A binder for this site on the C-type lysozyme inhibitor domain-containing protein from Polynucleobacter faced a mixed chemical problem. Leucines on the target's strands offered a greasy surface to cover, while a nearby loop presented a charged arginine and backbone groups that need hydrogen-bond partners when buried.

Target sequence: MSTLLKSASMRTQGALVSLLLTLALWGCDAQAPKVEAIDSQSKTLSCSLNGSPIQIFITKGSLDASVLYEGKEIKVNLLEVKDFYQILMRFDPQIGQLKMNKMGNELTQVKAGNEQVATCVAELKKS

Starting minibinder, 93 residues: NLDPDEPTQNVYLINVYAGGLTRREIRRDARLYKRQMEEFLPGVDIRLPDIGVMGEKDERLTRRRVRRARRRARRRGAKQVIVQHVDKDQLLQ

Modelled complex:
């Protein structure tokens, strides 16, 4: 037990030096890998809502999108707010309000004063 | 809101209502929708220009009214202009 811990301790000194040299090249650059606008590429976001699948279809260059939920296609608009996109749709008590983070991987549902967050998987579309 | 002192200013929401709706129905829907959006997006200034455009049989008139409303919104510094089509079954109660 204790022999393994000593071994790891001694090895980290060498690895740290090598990593610092490599990271210095990248760390000096403007490392603000900007989150691309959600409409920078056409994509389908697959998330969960109320325990059911929901898909959001985004066309490159457009904040007019559509949603497929429970077999219904709904036209929506994406409102760009500083740190998220508000998905604008007419209010439905079963859906509530939907917000998407700028990365496009987190869907927040606000319903009856409660927030639920689901992870989304993006699927880039060939066109 | 992550920055209430720097809201998304001048977001204009243009509602295009289906034909056959009364002015009273349209005004009520617009007020209710604005109130809901203000509740969920405090610090965002959402503007609703005039009651909107009735587009059913007057497609050319509808397009012209929407263009005019977009131009007005951009002159006032709108960062985003949203156009929504609202049918009778989508009216807020």
């Amino acid at each position: 037990m204790s022999t393994l811990l000593k071994s790891a301790s001694m090895r980290t000194q060498g690895a740290l030096v090598s990593l610092l040299l490599t990271l210095a090249l990248w760390g000096c650059d403007a490392q603000a890998p900007k989150v691309e606008a959600i409409d920078s590429q056409s994509k389908t976001l697959s998330c969960s809502l109320n325990g059911s699948p929901i898909q959001i279809f985004i066309t490159k260059g457009s904040l007019d999108a559509s949603v497929l939920y429970e077999g219904k296609e709904i036209k929506v608009n994406l409102l760009e707010v500083k740190d998220f996109y508000q998905i604008l749709m007419r209010f439905d008590p079963q859906i509530g309000q939907l917000k998407m983070n700028k990365m496009g991987n987190e869907l927040t549902q606000v319903k009856a004063g409660n927030e639920q967050v689901a992870t989304c998987v993006a699927e880039l579309k060939k066109s | 809101n992550l920055d209430p002192d720097e809201p998304t200013q001048n977001v204009y929401l243009i509602n295009v209502y289906a034909g056959g709706l009364t002015r009273r129905e349209i005004r009520r829907d617009a007020r209710l929708y604005k109130r809901q959006m203000e509740e969920f997006l405090p610090g965002v200034d959402i503007r609703l220009p005039d009651i909107g455009v009735m587009g059913e049989k007057d497609e050319r008139l509808t397009r012209r009214r929407v263009r005019r409303a977009r131009r007005r919104a951009r002159r006032r510094g709108a960062k985003q202009v949203i156009v929504q089509h609202v049918d009778k079954d989508q009216l807020l109660q």

All structures and binding outcomes here were computed, and none was checked by experiment.

In the starting model, the binder's first helix placed Met37 against target Leu88, and Asp29 and Tyr33 against target Arg90. Its third strand added Ile82 at that leucine, and Gln84 and Val86 at the arginine. A script chose the substitutions, applying each set to the running best.

## Design 1: K79D

K79D was predicted to bind better than the start and became the running best. Neither lysine nor aspartate at this binder loop position held a steady target contact, so any benefit of the charge reversal was probably indirect. Elsewhere, binder Val83 gained a backbone hydrogen bond to target Asn77, while binder Asp3 stopped packing against target Lys82.

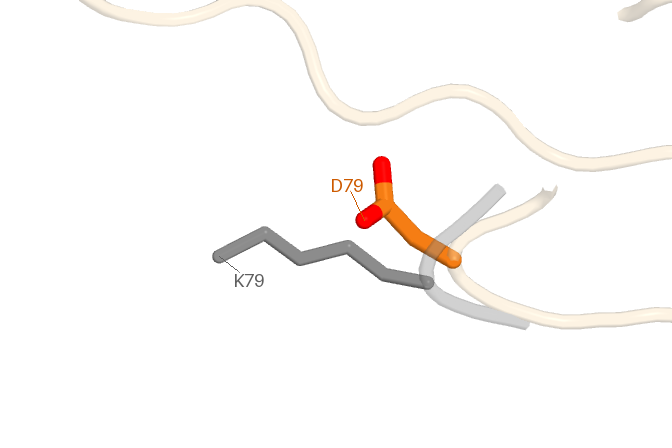
K79D, with no target residue near enough to draw; close-ups show old side chains in gray, new ones in orange and target residues in blue. Only one of the repeated predictions is pictured each time, with dashes for its possible hydrogen bonds; some don't hold up in repeat predictions, and the text doesn't count them.

## Design 2: M37R+Q84A

The calculation strongly disfavored M37R+Q84A. Arginine in the binder's helix gave up methionine's contact with target Leu88, and alanine in the third strand could not keep glutamine's hydrogen bond to target Arg90. Binder Ile82 also left that leucine. Uncovering a hydrophobic patch plausibly hurt, though the substitutions were not tested separately.

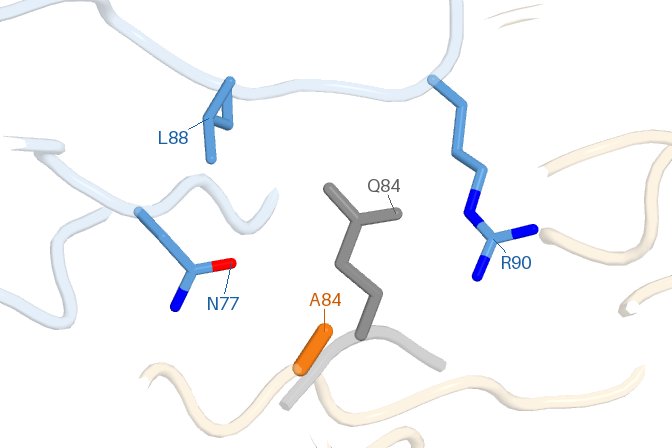
Q84A with target Asn77, Leu88 and Arg90.

## Design 3: M37L+F40N

M37L+F40N was favored, and both substitutions were carried forward. Binder Leu37 preserved the nonpolar contact with target Leu88. Binder Asn40 lay against target Gln97 as phenylalanine had, but added a hydrogen bond, a natural pairing for two amides. Along the same helix, Tyr33 and Gln36 gained hydrogen bonds to the backbone of target Met89, perhaps outweighing the contacts that binder Gln80 lost.

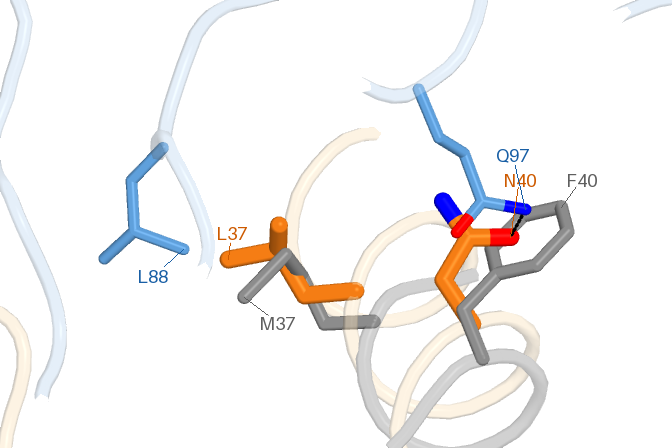
M37L+F40N with target Leu88 and Gln97.

## Design 4: Q9M+H85F

Q9M+H85F left predicted binding about level and was not kept. In the binder's first strand, methionine traded glutamine's hydrogen bond to the backbone of target Glu80 for nonpolar contact with target Val81. Binder position 85 had no steady partner either way, and binder Asn40 lost its hydrogen bond to target Gln97.

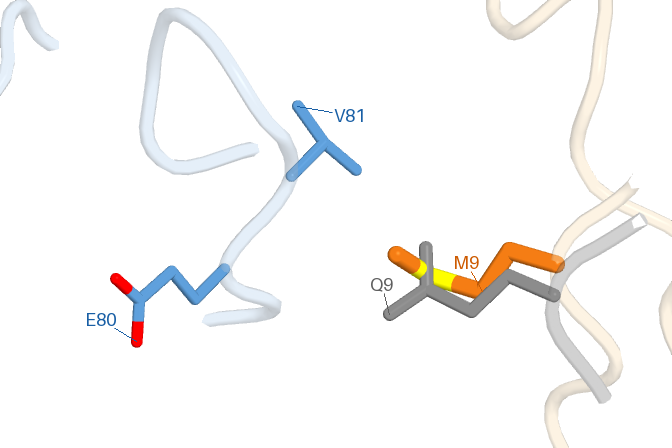
Q9M with target Glu80 and Val81.

## Design 5: H85F

H85F alone was predicted to bind worse than the running best. Neither ring at this third-strand position engaged the target steadily, so the contacts did not explain the result. The comparison suggested that Q9M had offset a cost in the previous design.

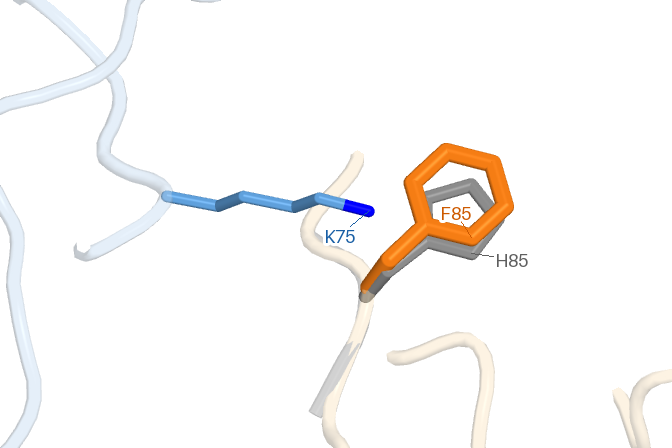
H85F with target Lys75.

## Design 6: Y33A+L37Q

Y33A+L37Q was heavily disfavored. Binder Tyr33 had rested against target Met89 and Arg90 while hydrogen-bonding to the methionine's backbone, whereas alanine only grazed the arginine. Polar Gln37 in the binder kept little of leucine's contact with target Leu88. Binder Gln36 and Gln84 also lost bonds to the target backbone, suggesting that the helix's packing supported the surrounding polar contacts.

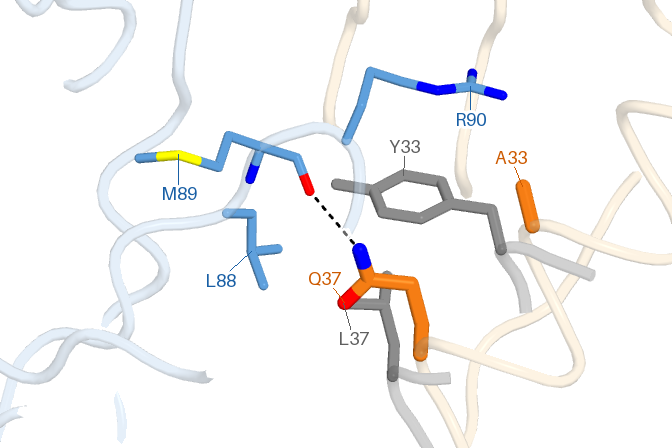
Y33A+L37Q with target Leu88, Met89 and Arg90.

## Design 7: Q90D

With Q90D, predicted binding worsened. The binder's loop glutamine had brushed target Ile74, Lys75 and Arg90. Aspartate only skimmed the arginine, forming no salt bridge despite its opposite charge. The cost may have arisen elsewhere, since binder Gln36 and Asn40 lost hydrogen bonds to the target.

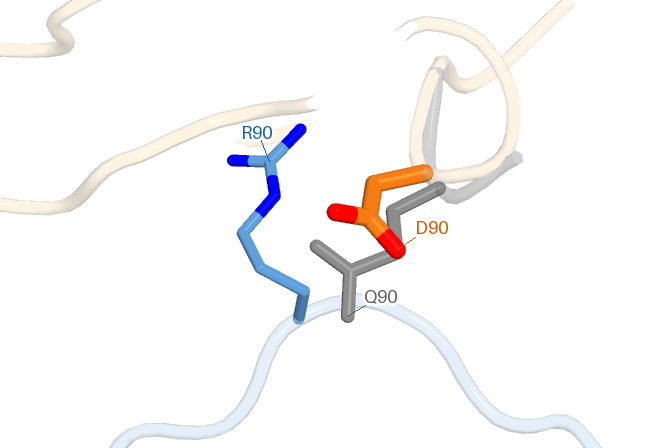
Q90D with target Arg90, the old binder laid onto the new pose.

## Design 8: V83Y

The calculation disfavored V83Y. Valine and tyrosine in the binder's third strand both made only marginal contact with target Asp64, so the larger ring added no real packing. Binder Tyr33 meanwhile lost its hydrogen bond to the backbone of target Met89, a possible indirect cost.

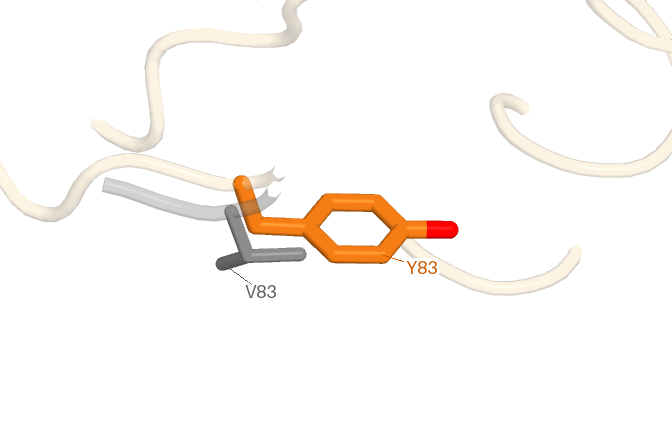
V83Y, with no target residue near enough to draw.

## Design 9: Y17E+N40H+Q84H

Y17E+N40H+Q84H was predicted to bind worse. On the binder, Glu17 lost tyrosine's faint contact with target Arg90, and His40 stayed against target Gln97 without asparagine's hydrogen bond. Binder His84 exchanged contacts with target Asn77 and Leu88 for a hydrogen bond to Arg90, but binder Asn15 and Val86 let go of that arginine. One new partner may not have repaid those losses.

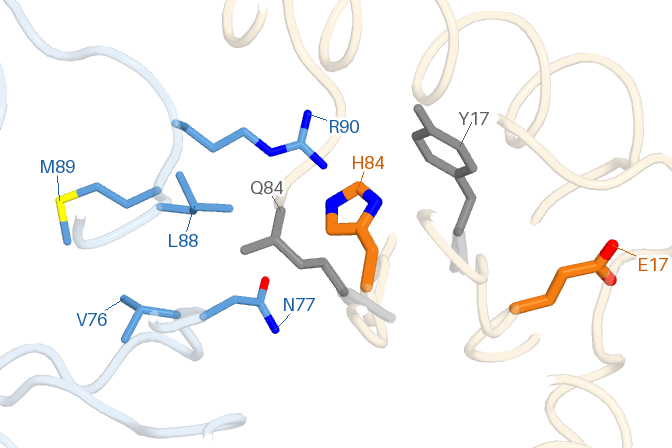
Y17E+Q84H with target Val76, Asn77, Leu88, Met89 and Arg90.

## Design 10: E6Y+L41W+Q90K

Predicted binding fell sharply with E6Y+L41W+Q90K, all in binder loops. Tyr6 gave up a salt bridge with target Lys82 to reach target Phe84 and Gln86, previously the partners of binder Leu41. The bulkier Trp41 spread across target Gln86, Leu88 and Gln97, while binder Lys90 remained peripheral. The binder shifted on the target, so the new contacts may have come at the expense of overall fit.

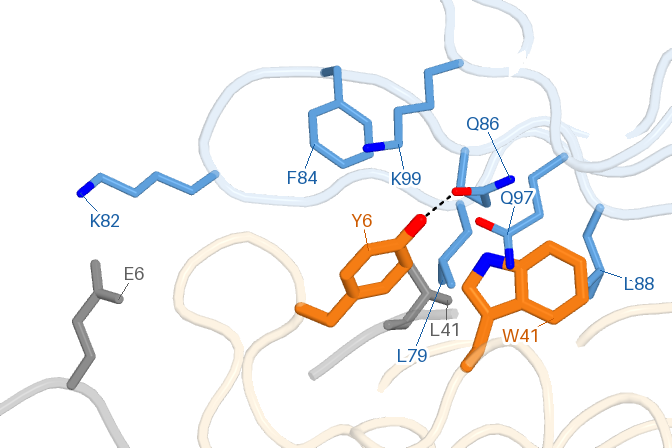
E6Y+L41W with target residues including Lys82, Phe84, Gln86, Leu88 and Gln97.

## Design 11: Q84S+Q90Y+L92Q

Q84S+Q90Y+L92Q was predicted to bind better and became the running best. Binder Ser84 hydrogen-bonded to target Arg90, replacing glutamine's contacts with target Asn77 and Leu88. In the binder's last loop, Tyr90 turned a glancing contact with target Ile74 into packing, while Gln92 gave up leucine's contact with target Arg90. A hydroxyl suits arginine and a ring suits isoleucine, but neither could be credited alone.

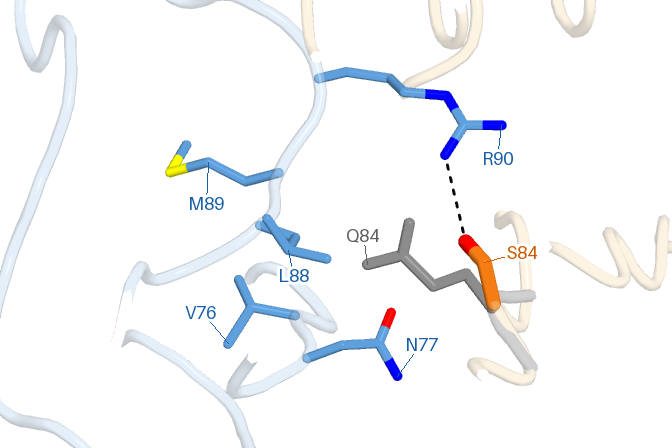
Q84S with target Val76, Asn77, Leu88, Met89 and Arg90.

## Design 12: L41K+I82Q+V83H

L41K+I82Q+V83H was strongly disfavored, and the binder could not be placed reliably. Previously, binder Leu41 had met target Gln86, binder Ile82 had nestled among target Asn77, Leu79 and Leu88, and binder Val83 had bonded to that asparagine through its backbone. Making all these hydrophobic side chains polar could have disrupted the interface or the binder's own fold.

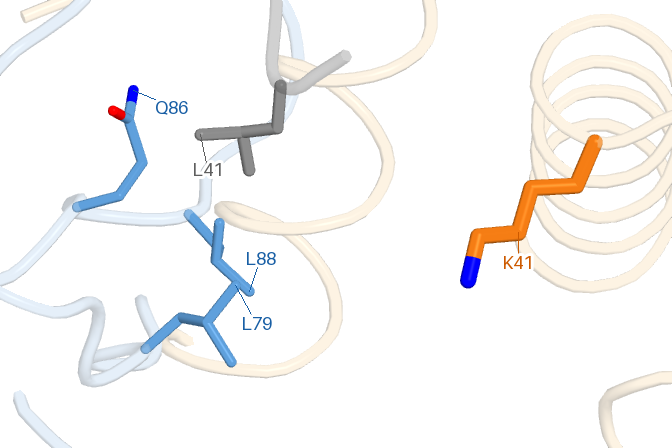
L41K laid onto the earlier design's pose, with target Leu79, Gln86 and Leu88.

## Design 13: E6K+N15L+L91P

E6K+N15L+L91P was predicted to bind far worse. Binder Glu6 had hydrogen-bonded to the backbone of target Lys82, while binder Asn15 had bonded to target Arg90 and binder Leu91 had grazed it. None of their replacements held a steady contact. The binder moved, and its Ser84 switched to target Asn77, probably leaving the arginine short of polar partners.

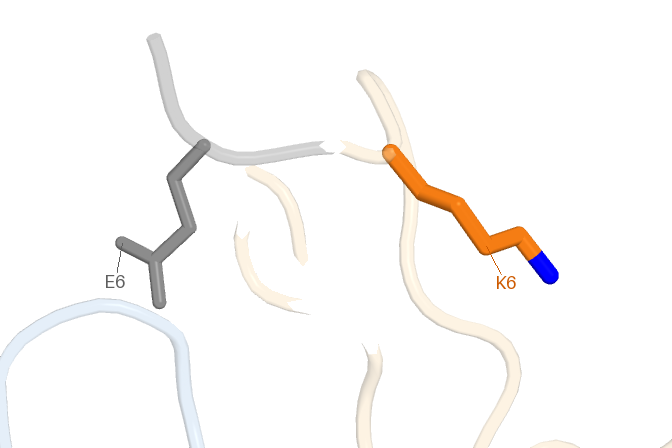
E6K, the old binder laid onto the new pose, with no target residue near enough to draw.

## Design 14: V11A+L41V+Y90F

The calculation heavily disfavored V11A+L41V+Y90F. In the binder's first strand, alanine scarcely reached target Leu79, which valine had covered. Binder Val41 still met target Gln86, but the ring at binder position 90 moved from target Ile74 to Arg90, and binder Val86 lost contact there. Several small trims together may have loosened the packing.

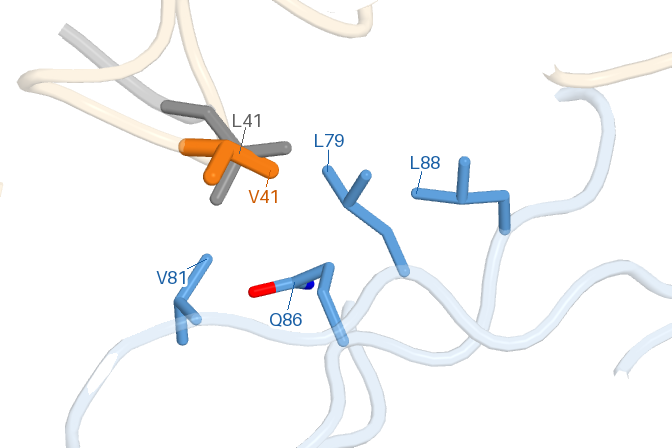
L41V with target Leu79, Val81, Gln86 and Leu88.

## Design 15: V86W

V86W made predicted binding much worse. Valine in the binder's third strand had sat against target Arg90, and tryptophan reached target Met89 as well. However, the pose changed: binder Asn15 and Tyr33 lost contacts with the arginine, and binder Gln36 lost its bond to the backbone of target Phe91. The large ring apparently crowded this region.

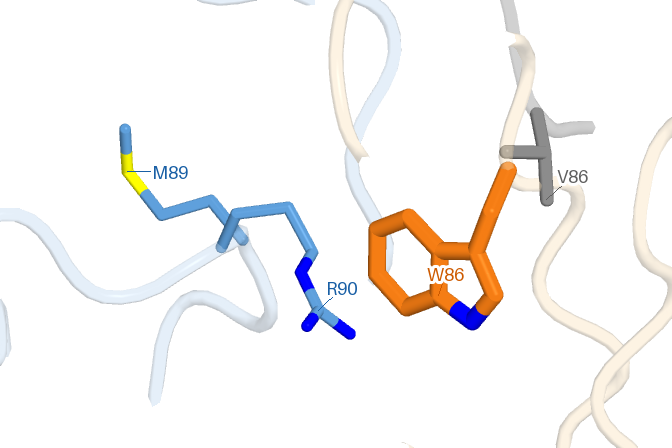
V86W with target Met89 and Arg90.

## Design 16: N15H+V44A

N15H+V44A was strongly disfavored, leaving no dependable model of the complex. The substitutions replaced binder Asn15, a hydrogen-bond partner of target Arg90, and shortened second-strand Val44, which had leaned on target Leu79. Disturbing either the polar or the greasy region could have been responsible.

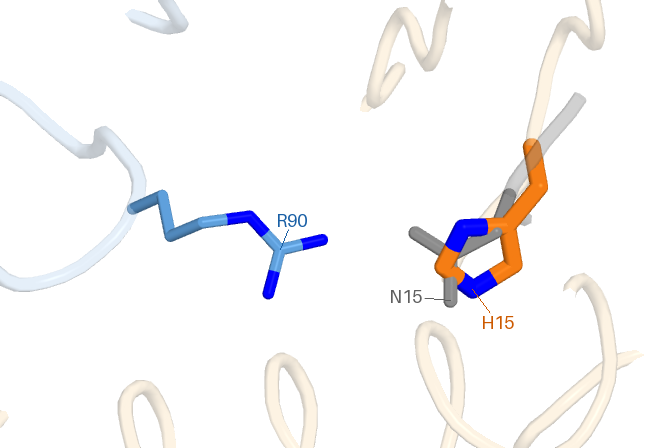
N15H with target Arg90.

## Design 17: Q9N+Y17D+V86D

Q9N+Y17D+V86D was predicted to bind far worse. Binder Asp86 replaced valine's packing with a salt bridge to target Arg90, but binder positions 15 and 17 lost touch with that arginine. The shorter binder Asn9 no longer bonded to the backbone of target Glu80, which binder Leu2 engaged in a shifted pose. The new charge pair seemingly could not compensate for the rearrangement.

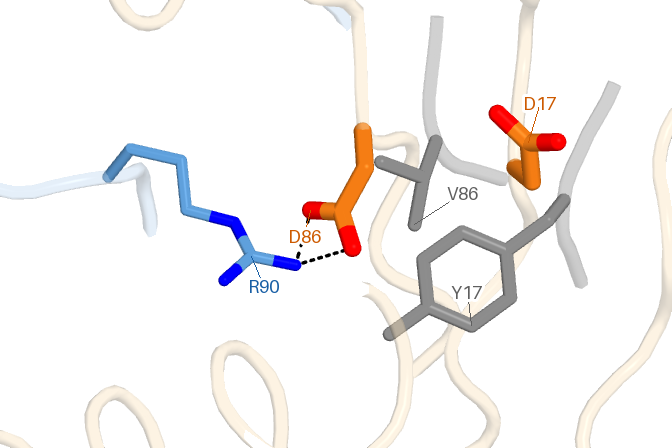
Y17D+V86D with target Arg90.

## Design 18: D29Y+V86E+Q93F

D29Y+V86E+Q93F was heavily disfavored, and the binder's placement became uncertain. Binder Asp29 had formed a salt bridge with target Arg90, and binder Val86 had packed against it, whereas binder Gln93 had only skirted target Phe91, Asp92 and Pro93. Replacing the arginine's partners seemed the likelier cause.

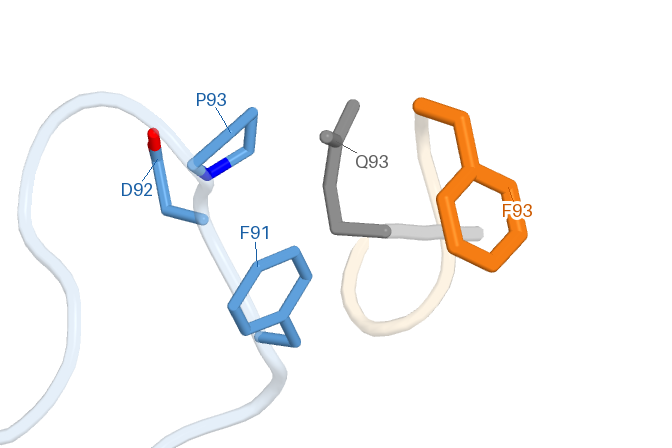
Q93F laid onto the earlier design's pose, with target Phe91, Asp92 and Pro93.

## Design 19: E6Q+Y33W

E6Q+Y33W was predicted to bind much worse. Binder Gln6 lost glutamate's bond to the backbone of target Lys82. Binder Trp33 covered target Leu88, Met89 and Arg90 but lacked tyrosine's hydrogen bond to the methionine's backbone. Binder Asn15, Gln36 and Ser84 also lost hydrogen bonds, suggesting that the wider ring disturbed the polar network.

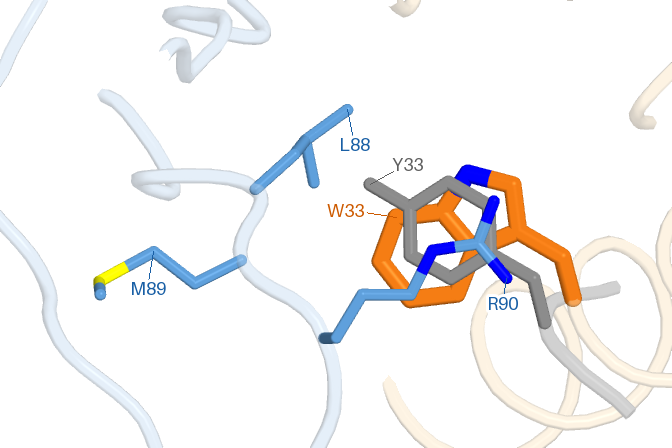
Y33W with target Leu88, Met89 and Arg90.

## What the predictions favored

Design 11 was the overall best, carrying K79D+M37L+F40N+Q84S+Q90Y+L92Q. It was predicted to bind far better than the start, with a confidently modelled interface.

Final sequence: NLDPDEPTQNVYLINVYAGGLTRREIRRDARLYKRQLEENLPGVDIRLPDIGVMGEKDERLTRRRVRRARRRARRRGADQVIVSHVDKDYLQQ

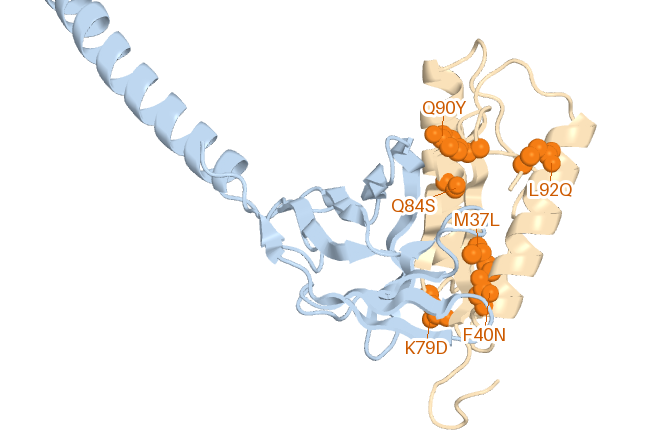
The final complex, with the target pale blue, the binder pale orange and side chains that differ from the start as orange spheres.

The predictions favored surrounding target Arg90 with complementary binder side chains: acidic Asp29 for a salt bridge, compact polar Asn15 and Ser84 for hydrogen bonds, and Tyr33 and Val86 for packing. Target Leu79 and Leu88 were best served by aliphatic side chains at binder positions 11, 37, 44 and 82.

Around these regions, the favored binder paired Asn40 with target Gln97, Leu41 with target Gln86 and Tyr90 with target Ile74. Its Glu6, Gln9, Tyr33, Gln36 and Gln80 supplied polar groups for the target's backbone.

Designs that shrank the aliphatic contacts, made them polar or put tryptophan beside the arginine were disfavored, though most such substitutions came in groups and could not be blamed individually. Overall, the predictions favored keeping the leucines covered and the arginine's partners in place over adding bulk or a salt bridge at their expense.